Designing a minibinder against a Clostridium DUF2325 protein

A phenylalanine on a strand of the target is the landmark of this site: the starting binder gathers several side chains around its ring and hydrogen bonds to its backbone. The target is a DUF2325 domain-containing protein from an unclassified Clostridium, and the binder is a helical miniprotein of 86 residues.

Target sequence: MKKAIVAKRITIVGGNENWVKKLRQEFLNWKFVSASVSSAVDNMSILKAERVILFTDTLGHSNYYKFMQTIQSHHIPFSFLHGVNIERNIIQIYDDIFENK

Starting binder: MTEEQVKKILKAVDVQKKKESSEKLKKLWDFIKSLVSSHANTSIKTLRRNFELGLERFKKYYGLSDKEVEEVKKKFNKILDEIEKQ

Predicted complex (target, then binder):
Amino acid sequence: MKKAIVAKRITIVGGNENWVKKLRQEFLNWKFVSASVSSAVDNMSILKAERVILFTDTLGHSNYYKFMQTIQSHHIPFSFLHGVNIERNIIQIYDDIFENK
Amino acid sequence: MTEEQVKKILKAVDVQKKKESSEKLKKLWDFIKSLVSSHANTSIKTLRRNFELGLERFKKYYGLSDKEVEEVKKKFNKILDEIEKQ
């Protein structure tokens, strides 16, 4: 399960900082974007992603609308997650990508 | 979801979008369309989960009323329920 998503180019928008720190160490191909601060590097991370995962817990920030406009206009697949349970979130990401493979 | 199920869902979503008079609600149905396309290769269960999470944030950002959101939620869930029965 985890090995199947390690190689995928996934961009995470938002998320708990402790959660993100742990995931950065394990998923080196993933990109992590702040919902509150945008940059040109962040836009490229979204445009190059095979899927964008948006954490709803942090999506109350001003950049959410801009990221969603980019995602929708470029037809980039996306999913929403919430909460801090890393194991559950990994399972849900796997299901979002591979459930009907 | 099968390709046929996805086609039926997207067609039904387009029908609902055409019925909306509000630009905000038309944008919500466009969001739903994008969401369905993003989950074409997953299950209806996974699509429902993502819809509920995304809808709450869409409501907040576009200032939709509880009533507007519940009507769209009811309509979209009905579309999914009908597809699941097949």

That landmark is target Phe78, which meets Phe31, Ser34, Leu35, Ser38 and His39 of the binder's second helix. The binder's third helix runs from the target's acidic Asp96 and Glu99, past Phe80, to Leu59 and Tyr64. Each step makes changes to the incumbent, the best binder so far. All structures and outcomes here are computed predictions, and real binding may differ.

Step 1. K45R/Y61V, at opposite ends of the third helix, ranks better than the starting design. Lys45 has no steady partner, whereas Arg45 forms a salt bridge with target Glu99. Val61 gives up the tyrosine's hydrogen bond to the backbone of target His61, but packs against that residue and target Tyr64. The new charge pair is a plausible benefit, although the two changes cannot be judged separately. Both are carried forward.

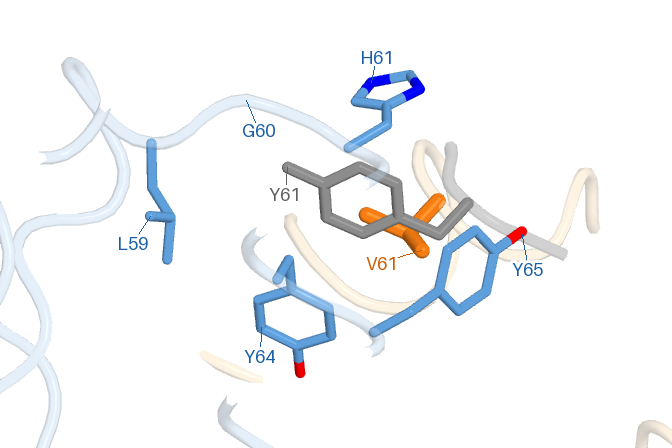
Y61V near target His61, Tyr64 and Tyr65, with the old side chain in gray, the new one in orange and target residues in blue. The close-ups each come from a single predicted structure, whose polar contacts are dashed; the discussion ignores those that don't recur across predictions.

Step 2. R57F, in the third helix, is predicted to improve binding. Arg57 hydrogen bonds to the backbone of target Thr56 and Leu59. Phenylalanine loses those bonds and settles among target Leu54, Leu59, Tyr64, Met68 and Phe80, while binder Lys60 gains contact with target Leu59. This largely nonpolar pocket probably suits an aromatic ring better than a charged group. Phe57 joins the incumbent.

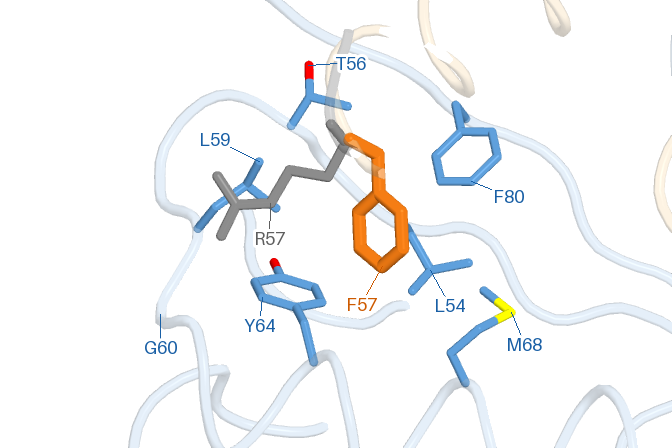
R57F among target Leu54, Leu59, Tyr64, Met68 and Phe80.

Step 3. With N50Q/V61Q, both in the third helix, the design ranks worse. Gln50 keeps the asparagine's contacts with target Ser79 and the Phe80 backbone, but loses its hydrogen bond to target Asp96. Gln61 only grazes target Tyr65, on which valine now rests. A longer amide may fit the polar network poorly, or the lost packing may matter more. Neither change is kept.

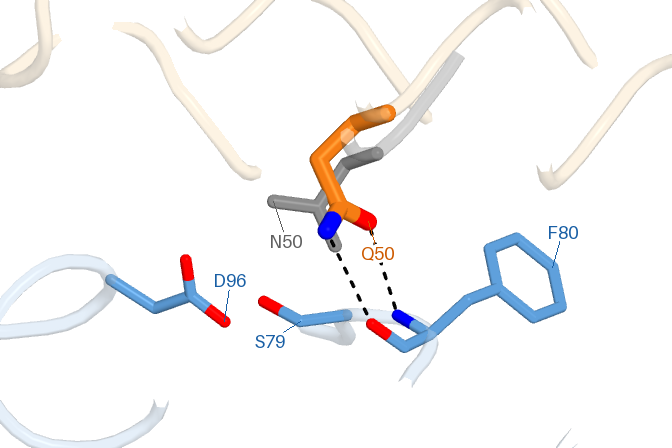
N50Q beside target Ser79, Phe80 and Asp96.

Step 4. T2I/S34M is predicted to impair binding. Binder position 2, in the N-terminal loop, makes no lasting target contact in either form. In the second helix, Met34 retains the serine's contact with target Phe78 and also reaches target Gln72, but binder Ser43 and Phe57 lose their packing on target Glu99 and Leu54, respectively. The larger side chain may nudge the binder out of position, though its effect is not isolated.

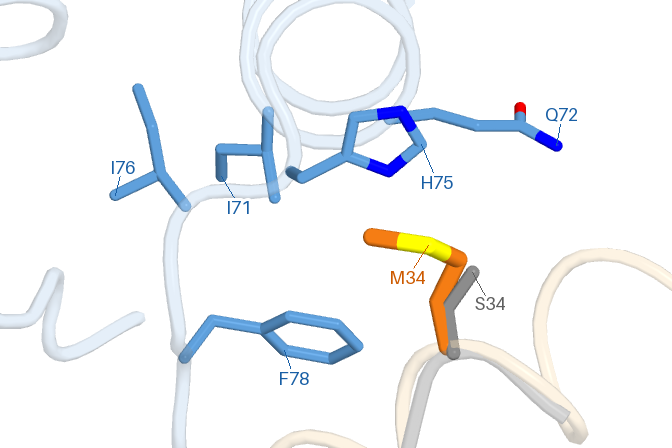
S34M with target Ile71, Gln72 and Phe78.

Step 5. The pair H39N/V61K ranks worse than the incumbent. In the second helix, His39 hydrogen bonds to the target's Phe78 backbone and lies against its Ser79 and Asp96, whereas Asn39 hardly reaches the surface. Lys61 keeps contact with target Tyr65 and bonds to the backbone of target His61, yet binder Phe57 loses target Leu54 and Met68. The added hydrogen bond apparently does not repay these losses.

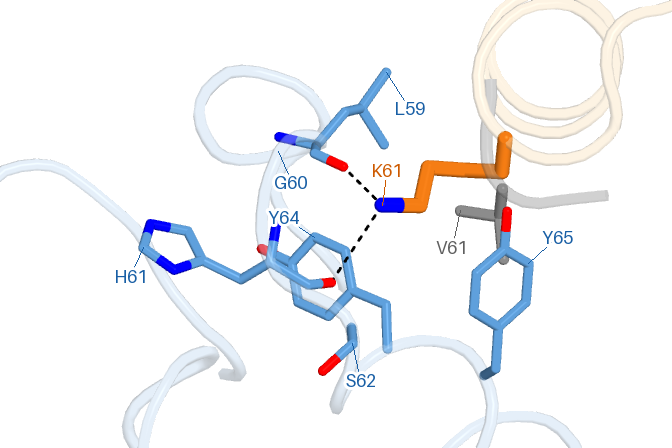
V61K near target His61, Tyr64 and Tyr65.

Step 6. S38V/R49S ranks far worse. In the second helix, Val38 preserves the backbone bond to target Arg51 and the packing on target Pro77 and Phe78, but has no hydroxyl to offer the Phe78 backbone. In the third helix, Ser49 loses the arginine's salt bridge to target Asp96 and its contacts with target Gln92. The binder loop between these helices also loses contacts. Either change could account for much of the damage.

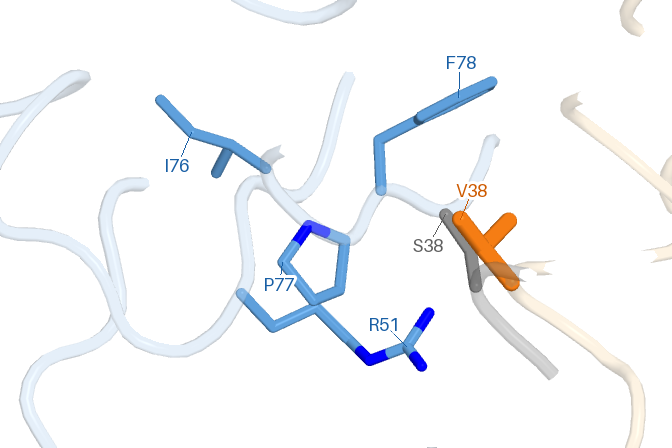
S38V beside target Arg51, Pro77 and Phe78.

Step 7. S38Y/V61Y is predicted to impair binding severely. The incumbent has Ser38 against the target strand and Val61 on target Tyr65, but the variant cannot be placed reliably, so its contacts are unknown. The starting design accommodates Tyr61, which casts suspicion on the bulky ring at position 38 without proving it responsible.

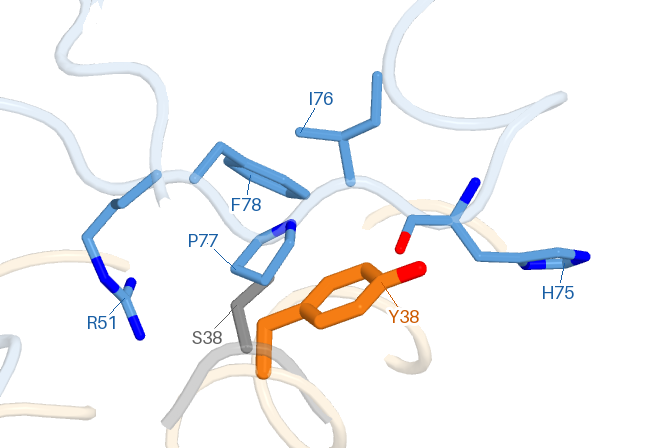
S38Y with target Arg51, His75, Pro77 and Phe78.

Step 8. S34A leaves the ranking about the same. Alanine rests on target Phe78 just as serine does, which suggests that the hydroxyl at this second-helix position contributes little. The incumbent keeps Ser34.

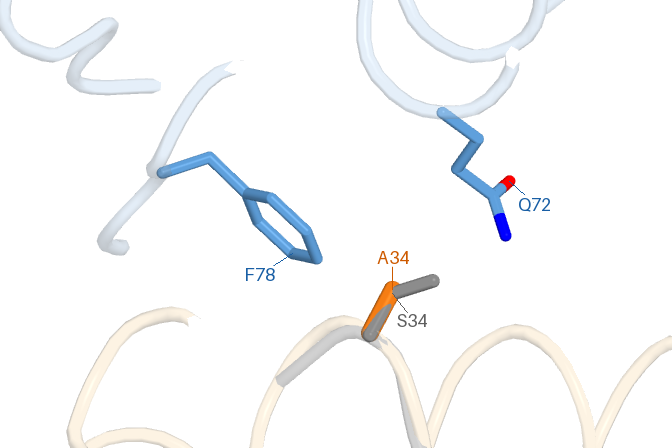
S34A near target Gln72 and Phe78.

Step 9. With H39L/S43A, the design ranks better. Leu39 still packs against target Asp96, while giving up the histidine's contacts with target Ser79 and the Phe78 backbone. In the following loop, Ser43 already hydrogen bonds to target Glu99; Ala43 bonds to it backbone to backbone, keeps the packing and also touches target Lys101. The loop may sit more snugly against the target's tail, but neither change can be credited alone. Both enter the incumbent.

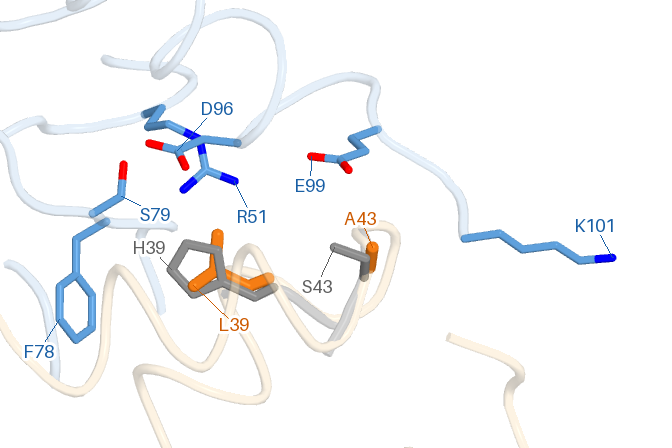
H39L/S43A with target Phe78, Ser79, Asp96, Glu99 and Lys101.

Step 10. K60P, late in the third helix, ranks far worse. Lys60 lies against target Leu59, whereas Pro60 meets target His61. Some contacts appear elsewhere, but binder Phe31 and Phe57 both lose target Met68, and Phe57 also loses target Leu54. Proline lacks the backbone NH that a helix uses for hydrogen bonding, so it probably distorts the segment that holds Phe57 in its pocket.

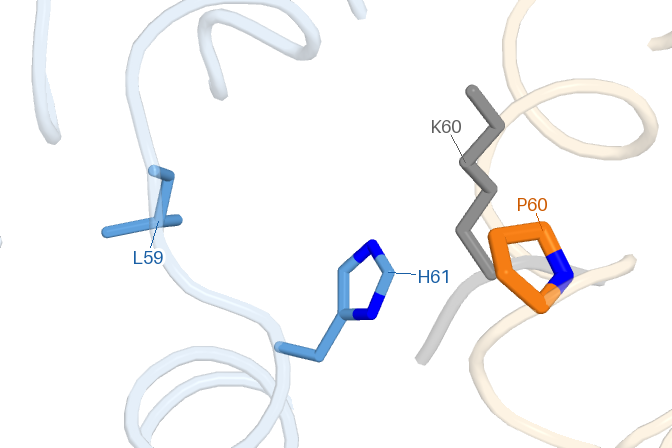
K60P beside target Leu59 and His61.

Step 11. The loop change T42N is predicted to impair binding. Thr42 packs against target Asp96 and shares a backbone hydrogen bond with target Glu99. Asn42 replaces that bond with others, to Glu99 and to the backbone of target Asp95 and Asp96. Meanwhile binder Leu39, Ala43 and Thr46 lose packing on this acidic patch. The new bonds seem to come at the expense of the neighbours' fit.

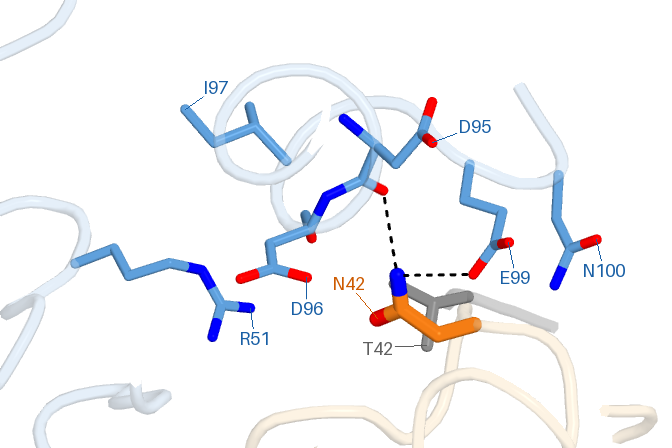
T42N among target Asp95, Asp96 and Glu99.

Step 12. On its own, S34V ranks far worse. Like methionine earlier, valine keeps contact with target Phe78 and adds target Gln72. These contacts do not explain so large a drop. Since alanine is tolerated, one inference is that the second helix has room for only a small residue here, and valine's branched side chain is also a poor helix former.

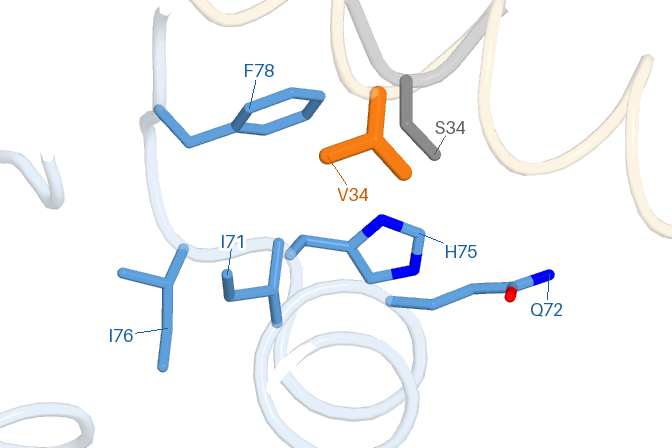
S34V with target Ile71, Gln72 and Phe78.

Step 13. E56F, in the third helix, makes no appreciable difference to the ranking. Glu56 only brushes target Thr56 and Leu59, while phenylalanine packs against both. Extra nonpolar contact at the rim of the pocket appears to be worth little, and Glu56 stays.

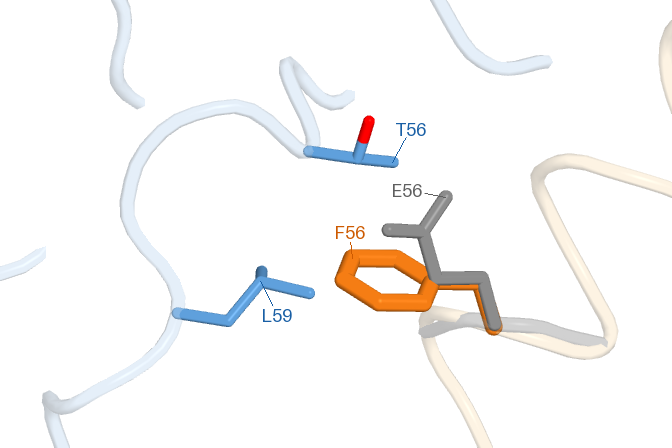
E56F beside target Thr56 and Leu59.

Step 14. D30S/S38L, both in the second helix, is predicted to impair binding greatly. In the incumbent, Asp30 scarcely meets target Gln72, while Ser38 is closely engaged with the target strand. The variant has no trustworthy placement from which to read contacts. Crowding and a lost hydrogen bond at position 38 would fit the earlier valine and tyrosine results, although Ser38 is never changed alone.

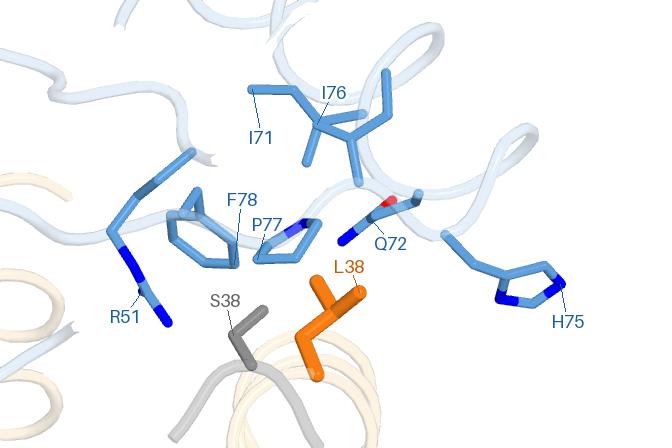
S38L near target Arg51, Ile76, Pro77 and Phe78.

Step 15. F57E ranks worse than the incumbent. Glutamate touches target Thr56 and Tyr64, but abandons the ring's contacts with target Leu54, Leu59, Met68 and Phe80. Burying a carboxylate among nonpolar groups is costly, which probably explains why it leaves the pocket unfilled.

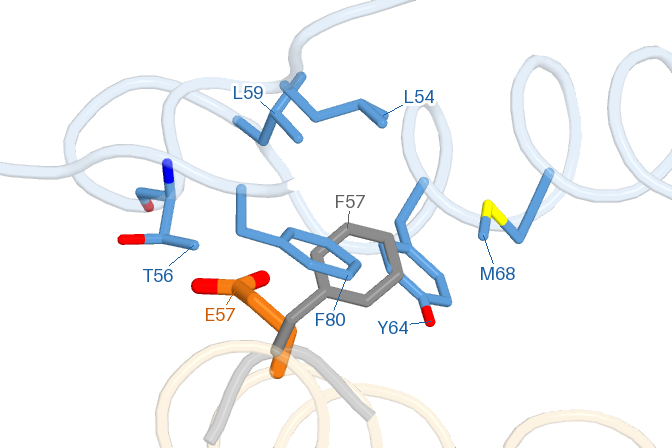
F57E among target Leu54, Thr56, Leu59, Tyr64, Met68 and Phe80.

Step 16. Together, F57Q/K60F are predicted to impair binding. Gln57, like glutamate, reaches only target Thr56 and Tyr64. Phe60 loses the lysine's packing on target Leu59 and merely skims target His61. The two effects are entangled, but the contacts suggest that a neutral polar side chain fills the pocket no better than a charged one.

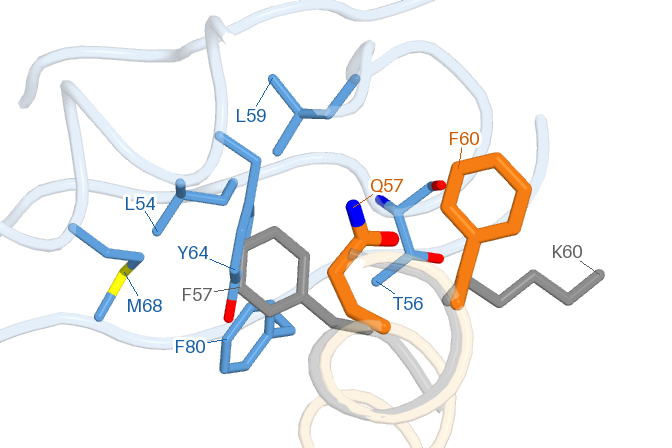
F57Q/K60F with target Leu54, Thr56, Leu59, Tyr64, Met68 and Phe80.

Step 17. R49K, in the third helix, ranks worse. Arg49 packs against target Gln92 and forms a salt bridge with target Asp96. Lysine keeps the charge but loses the bridge and makes only glancing contact with Gln92. Farther along the helix, binder Phe57 loses target Leu54, Met68 and Phe80. Arginine's reach and broad guanidinium group may therefore help to seat the whole helix.

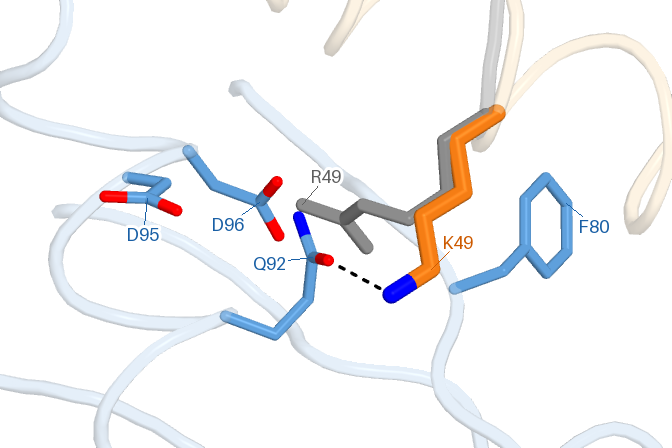
R49K near target Phe80, Gln92, Asp95 and Asp96.

The best design overall is the incumbent from step 9, which carries H39L/S43A/K45R/R57F/Y61V. It ranks far better than the start, and its interface is predicted with confidence.

Final binder: MTEEQVKKILKAVDVQKKKESSEKLKKLWDFIKSLVSSLANTAIRTLRRNFELGLEFFKKVYGLSDKEVEEVKKKFNKILDEIEKQ

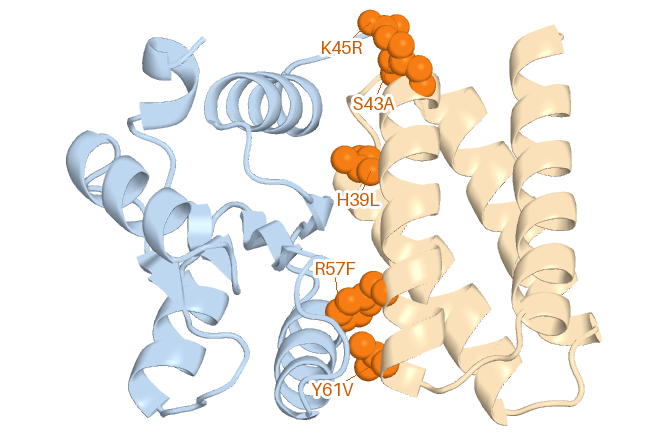
The whole final complex, with the target in pale blue, the binder in pale orange and the side chains that differ from the start as orange spheres.

Against this target, the predictions favor a nonpolar core flanked by well-placed polar contacts. Binder Phe57 fills the pocket formed by target Leu54, Leu59, Tyr64, Met68 and Phe80, and it is the only improvement shown by a single change. Binder Phe31, Leu35 and Leu53, which are never varied, cover the strand around target Phe78 and Phe80. Where the second helix lies close to that strand, small residues are favored: serine or alanine at position 34 and, judging from paired changes, serine at 38.

At the target's acidic patch, the predictions favor binder Arg49 over lysine opposite Asp96, and Thr42 over asparagine in the loop that pairs with the Glu99 backbone. Binder Leu39, Ala43, Arg45 and Asn50 complete this region, and Val61 rests on target Tyr65 at the far end, though the evidence for each comes from paired changes. The things to avoid are larger side chains at 34 and probably 38, polar or charged ones at 57, and proline at 60. An added contact is a poor guide by itself, because several variants gain one while loosening the predicted fit elsewhere.